Designing a minibinder for the T-cell activation Rho GTPase-activating protein

The target is the Rho-GAP domain of human T-cell activation Rho GTPase-activating protein. The site is a mostly helical surface with a nonpolar patch and several charged side chains.

Target sequence: QPLSIICGDSDTLPRPIQDILTILCLKGPSTEGIFRRAANEKARKELKEELNSGDAVDLERLPVHLLAVVFKDFLRSIPRKLLSSDLFEEWMGALEMQDEEDRIEALKQVADKLPRPNLLLLKHLVYVLHLISKNSEVNRMDSSNLAICIGPNMLTLENDQSLSFEAQKDLNNKVKTLVEFLIDNCFEIF

Starting 66-residue binder: MKTEEELIQEAREKLERLVEETGDLDEAVMRFLERDAELRKYLLRMMVNYGFFEEYREKRRERRRQ

The two are predicted to dock like this:
């Protein structure tokens, strides 16, 4: 479902999404392989069903890897994705600027074009990913690794089904580079 | 009994002090997460919804002009 329908015009995320991000913020930095490791498939389906039905769930008792996997499923479900396929060329144009200060400013301008719910979620997410990346000696997930694992869920092209294997690989590399930069520089960009 | 908004304000003040003590945002945030079991759960919302980094960057720009 679109984030605009779920969030409306409020300055808040859906309660379960906010709670998952808070837990990932607190526990993710100490969790080895976070966002890379898989979760039990039955538990994954059961949690998604419980969250979709609106049932109260004690998220803090669940495995952190399960929360990360379900969060990635949520990202994948967002129409046009979190970073918005409509803005793909603007994201790439900003990323190509040679001067880092100019690149940061250009990325801020692109981010400001996102629907408000998308920008709200993006801020929460990149701050969490940044904190995880700063503890990579423990969790084994630096910003590059995180970008590889989560980037495909954050940005695609509208017509990516028609892409050759080589073009899809190039797309994935561009998105990885973008997401890695957003993670590393989130305190300046957002 | 403190309200959620009061706890978020306490979290902001504590992080600001840690930034002053360490001189480094990353170090300050990591110390905050380690030190405060009650307030740390408000960190993410405080950073996103209450303009912490925007204000920090503005204060930094003002210092550089002086």

The binder's second, third and fourth helices meet the site around target Y127, L131 and F187. All structures and binding outcomes here are computed predictions, with no experiment behind them. Each mutant is made from the parent, meaning the best design so far. Residues belong to the binder unless marked as the target's.

1. M30 only grazes target L131, and K41 skims target T22 and L26. In what direction, if any, would M30→F with K41→R move binding? Prediction: Upward, and this mutant becomes the parent. F30 lies against target P29, L131, K134 and N135, while R41 forms a salt bridge with target E60. The ring's broader coverage, the new charge pair or both could account for the gain.

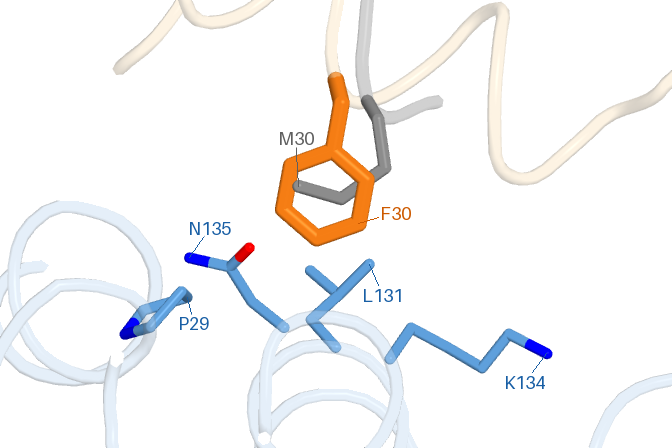
M30→F, with the old side chain in gray, the new one in orange, and target P29, L131, K134 and N135 in blue. These views use one predicted model apiece and draw its polar contacts as dashes; the text follows the consensus of the predictions, so the two can differ.

2. D26 hydrogen-bonds to target H130 and pairs with target K134, while F53 rests against target Y127, F187 and F190. If D26→E and F53→V were made, would binding suffer? Prediction: Yes, it would suffer. E26 keeps the hydrogen bond but loses the salt bridge, and V53 falls short of target F190. Either the longer acid or the smaller nonpolar side chain may fit less well.

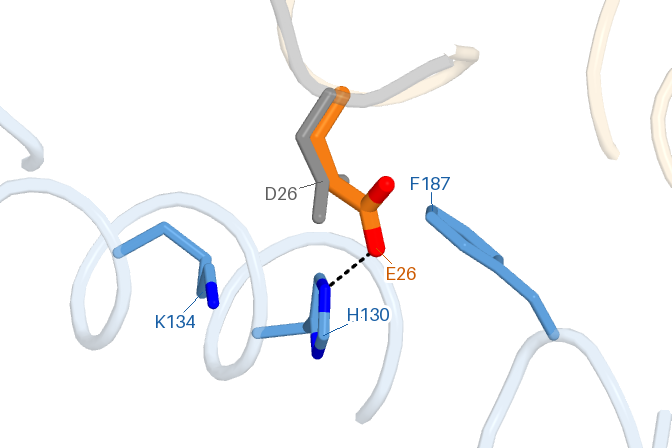
D26→E beside target H130, K134 and F187.

3. M1 has no lasting target contact, whereas L44, in the third helix, nestles among target L21, C25, H124, Y127 and V128. Do M1→Q and L44→I improve complementarity at the interface? Prediction: No, binding worsens greatly. I44 misses target L21, and D26 loses its salt bridge. Position 44 is the likelier cause: isoleucine matches leucine in size but branches nearer the backbone, a shape that may not suit this pocket.

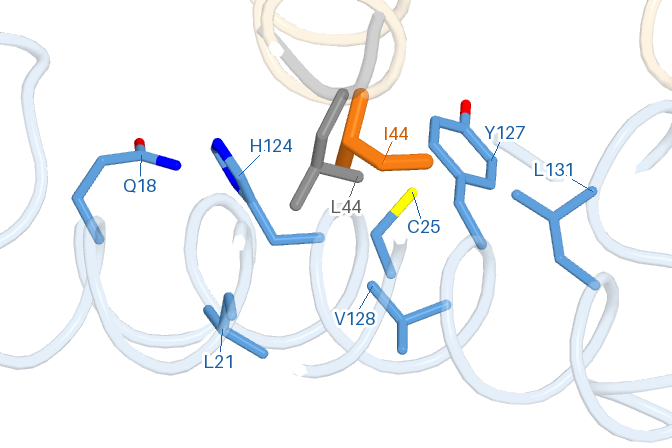
L44→I among target L21, C25, H124, Y127 and V128.

4. Along the third helix, R41 pairs with target E60, M47 meets target Y127, and V48 touches target K123 and H124. Is the mutant with R41→F, M47→Y and V48→E expected to bind more strongly? Prediction: No, it appears to bind far more weakly. Its placement is too uncertain for contacts to explain why. Removing a charge pair, adding bulk and burying an acid are all possible costs.

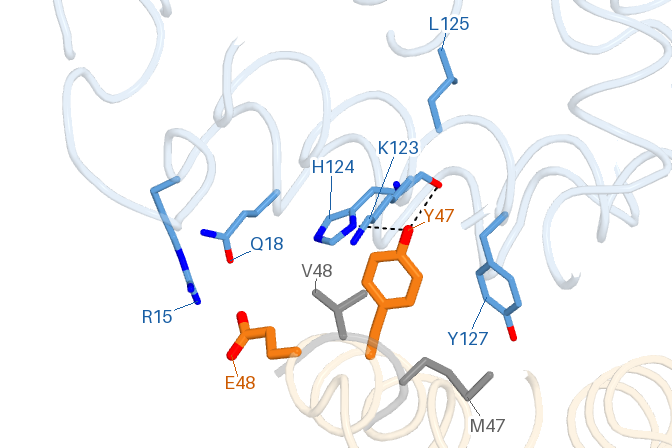
M47→Y and V48→E near target K123, H124 and Y127, with the parent overlaid on the mutant's pose.

5. N49 brushes target Q18, L120 and H124, and F53, in the fourth helix, contacts target Y127, F187 and F190. Is the mutant with N49→D and F53→M a stronger or weaker binder than the parent? Prediction: Stronger, so both mutations carry forward. D49 still makes only light contact and M53 gives up target F190, but M47 now reaches target F187 and V48 regains target Y127. Flexible methionine may let its neighbors settle, though the aspartate could also contribute.

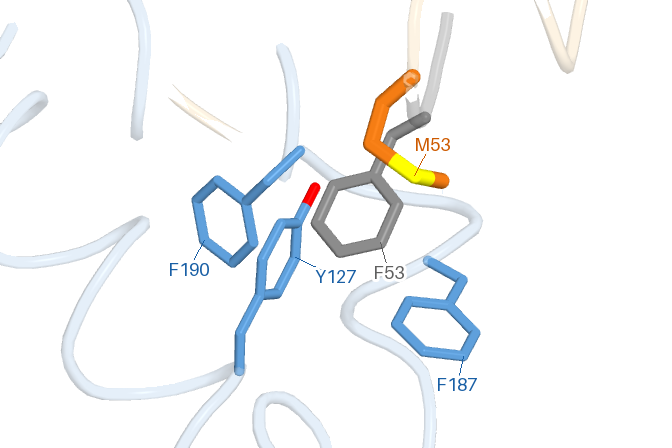
F53→M beside target Y127, F187 and F190.

6. L25 touches target F187, F30 covers target L131, K134 and N135, and R41 pairs with target E60. Would L25→M, F30→M and R41→I tighten or loosen the grip? Prediction: Neither, likely, and the parent stays. M25 keeps the same partner, M30 makes no lasting contact, and I41 leans on target L26. Neither the ring nor this salt bridge seems essential, although the new packing may offset their loss.

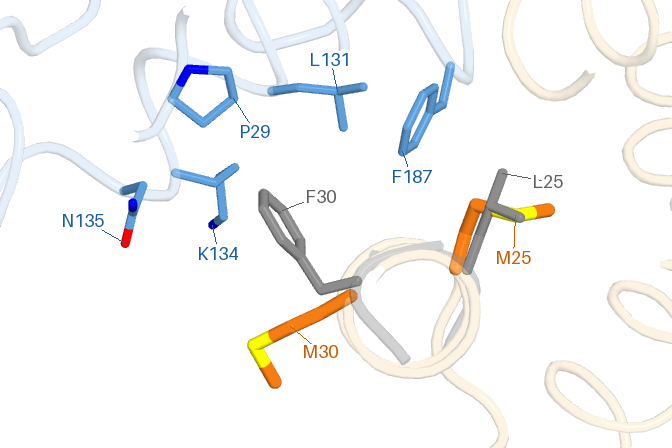
F30→M and L25→M with target L131, K134, N135 and F187.

7. F30 covers target L131, K134 and N135, E34 has no regular partner, and L43 skims target C25 and L131. In what direction, if any, would F30→M, E34→K and L43→F move binding? Prediction: No direction; it stays put, and so does the parent. F43 presses against both target residues that leucine skims, while M30 merely grazes target L131. Packing gained in one place may balance packing lost in another.

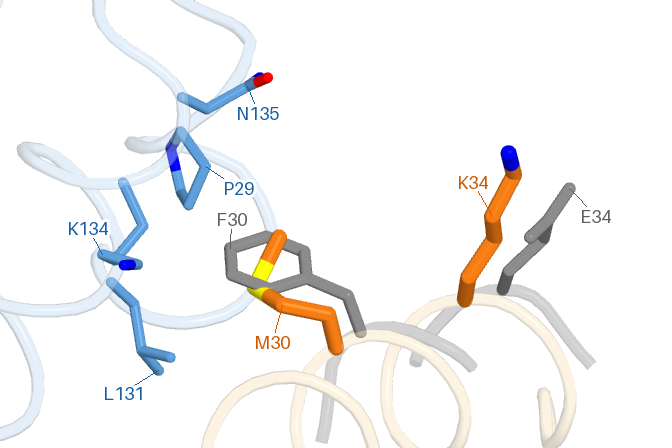
F30→M and E34→K with target P29, L131, K134 and N135.

8. R41 pairs with target E60, and L43 lies just within reach of target C25 and L131. If R41→V and L43→D were made, would binding suffer? Prediction: Yes, severely, and the binder cannot be placed reliably. Since mutant 6 tolerates losing the arginine, suspicion falls on D43. A charge in these nonpolar surroundings could upset the interface or the binder's own fold.

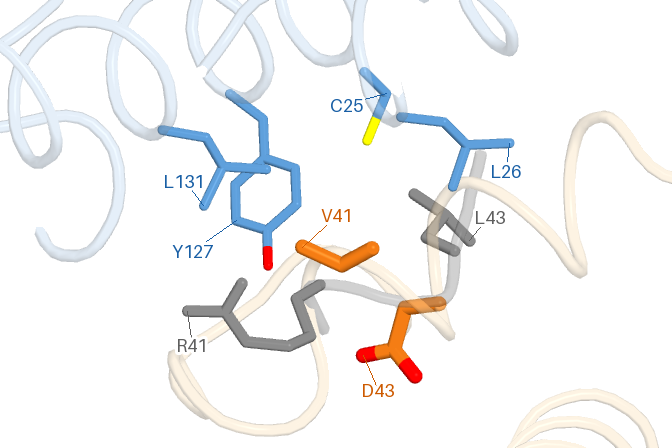
R41→V and L43→D near target C25, L26, Y127 and L131, with the parent overlaid on the mutant's pose.

9. D26 hydrogen-bonds to target H130 and touches target K134, while R41 pairs with target E60. Do D26→E and R41→I improve complementarity? Prediction: No, binding worsens. E26 keeps the hydrogen bond and even adds a salt bridge to target K134, so its contacts do not explain the decline. I41 only brushes target T22 and L26, and L44 loses target Y127, which may signal a small shift in seating.

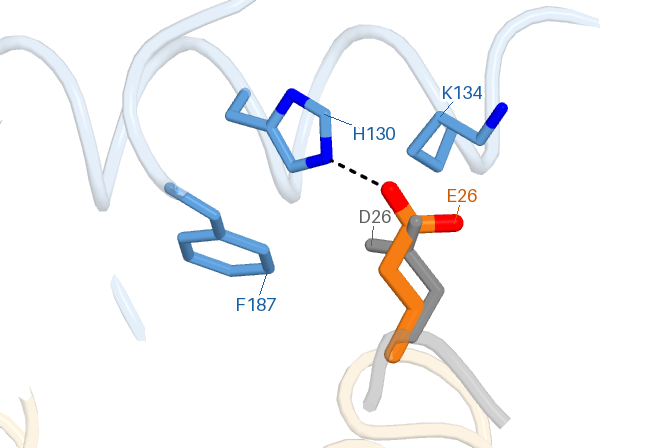
D26→E with target H130, K134 and F187.

10. L43 lightly touches target C25 and L131, and R45 lies against target Q18. Is the mutant with L43→W and R45→S expected to bind more strongly? Prediction: No, it appears to bind more weakly. W43 reaches target C25, Y127, L131 and F187, but S45 has no lasting partner, and D26, V29 and F30 each lose some packing. Tryptophan may wedge the second helix away, or the arginine may be missed.

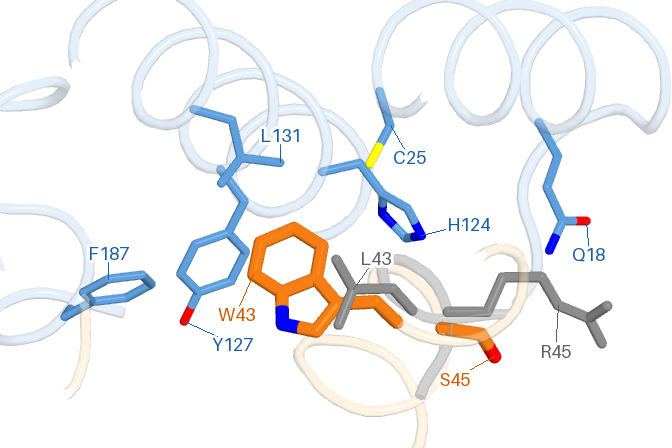
L43→W and R45→S with target Q18, C25, Y127, L131 and F187.

11. In the second helix, V29 meets target L131, F30 covers target L131, K134 and N135, and E34 has no regular partner. Is the mutant with V29→A, F30→M and E34→Q a stronger or weaker binder than the parent? Prediction: Slightly stronger, and it becomes the parent. A29 grazes target Y127 and L131, and M30 rests on target N135. Elsewhere, L33 gains target L26 and M53 gains target F190, while target Y127 loses some coverage. Smaller side chains may let the helices reseat, but no single mutation can be credited.

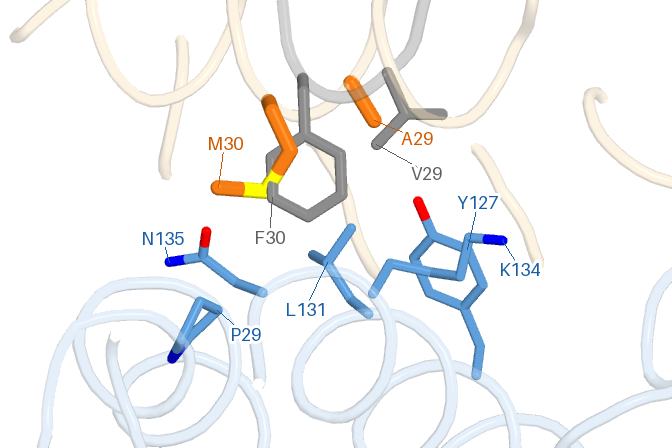
F30→M and V29→A with target Y127, L131, K134 and N135.

12. R41 pairs with target E60, and L44 fills the pocket between target L21 and Y127. Would R41→S and L44→I tighten or loosen the grip? Prediction: Loosen it. S41 cannot form the salt bridge, and I44 loses both target L21 and Y127. As in mutant 3, isoleucine seems a poorer shape here, though serine may share the blame.

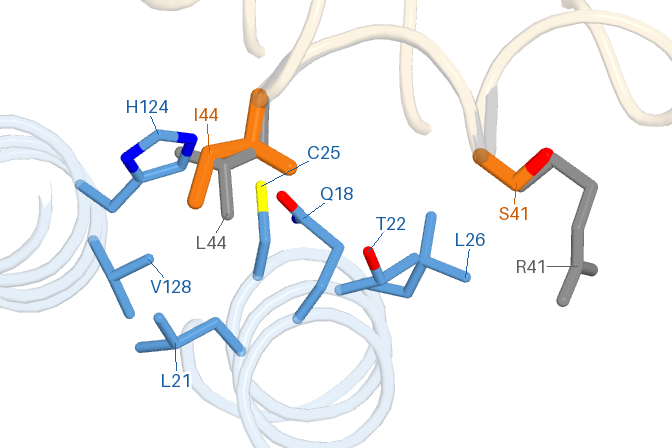
L44→I and R41→S with target L21, T22, C25, L26, H124 and V128.

13. D26 hydrogen-bonds to target H130 and pairs with target K134, while R41 pairs with target E60. In what direction, if any, would D26→E and R41→I move binding in this parent? Prediction: Sharply downward. E26 retains the hydrogen bond, but both salt bridges disappear, L44 loses target Y127, and D49 loses a hydrogen bond to target H124. With R41→I tolerated in mutant 6, the longer acid is the likelier culprit, perhaps by displacing the binder.

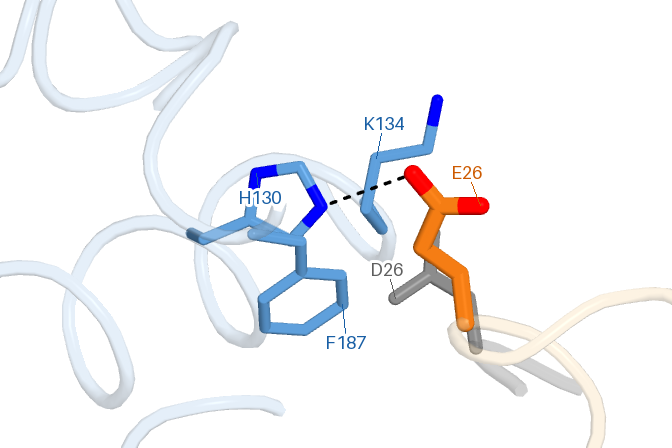
D26→E near target H130, K134 and F187.

14. D26 engages target H130, K134 and F187, and M47 lies against target Y127. If D26→L and M47→R were made, would binding suffer? Prediction: Yes, greatly. No trustworthy arrangement of the complex emerges, so contacts offer no explanation. Plausibly, leucine forfeits the aspartate's polar bonds while arginine brings charge onto a largely nonpolar patch.

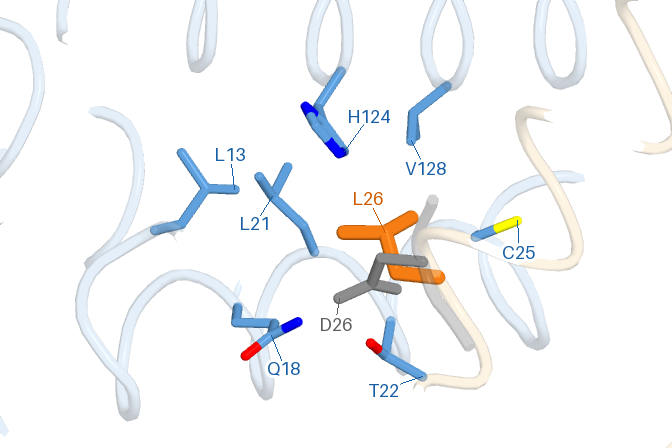
D26→L with target Q18, L21, T22, C25 and H124, the parent overlaid on the mutant's pose.

15. L25 touches target F187, and M53 spans target F187 and F190. Do L25→M and M53→V improve complementarity? Prediction: No, binding worsens slightly. M25 keeps its partner, while V53 trades target F190 for target Y127. Valine may be too short here, consistent with mutant 2, although neither mutant tests it alone.

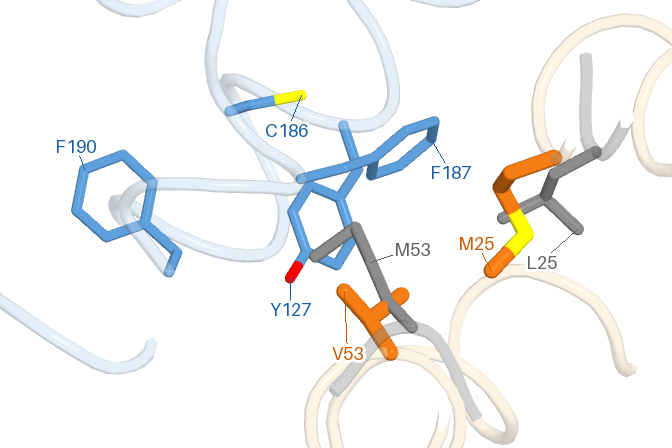
M53→V and L25→M with target Y127, C186, F187 and F190.

The best design overall is mutant 11, predicted to bind far better than the start. It carries V29→A, E34→Q, K41→R, N49→D and F53→M, with position 30 back at methionine.

Final sequence: MKTEEELIQEAREKLERLVEETGDLDEAAMRFLQRDAELRRYLLRMMVDYGFMEEYREKRRERRRQ

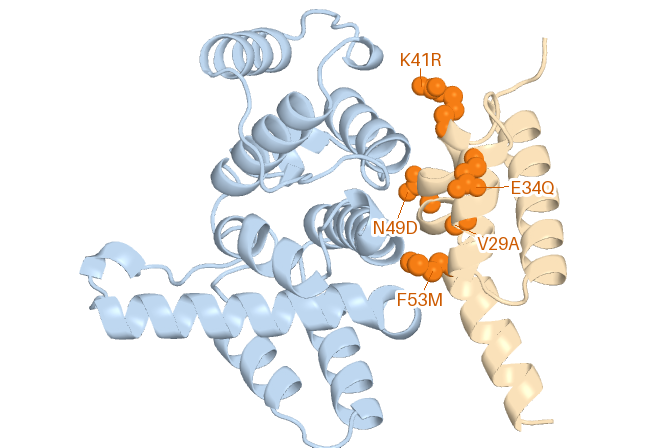
The final complex, with the target in pale blue, the binder in pale orange, and side chains that differ from the start as orange spheres.

The predictions favor a nonpolar center of well-matched shape: leucine at 44 among target L21, C25, H124, Y127 and V128, supported by M47 and V48, with methionine at 53 against target F187 and F190. Around it, they favor a short acid at 26 for target H130 and K134. The best design also pairs R41 with target E60, D49 with target H124, and fourth-helix arginines with target E188, though none is tested alone. Position 30 accepts methionine or phenylalanine, and position 43 leucine or phenylalanine.

Judging from mutations made in combination, the predictions argue against isoleucine at 44, glutamate or leucine at 26, valine at 53, tryptophan at 43, and charges at 43, 47 or 48. Even a conservative swap can lower predicted binding where the fit is close.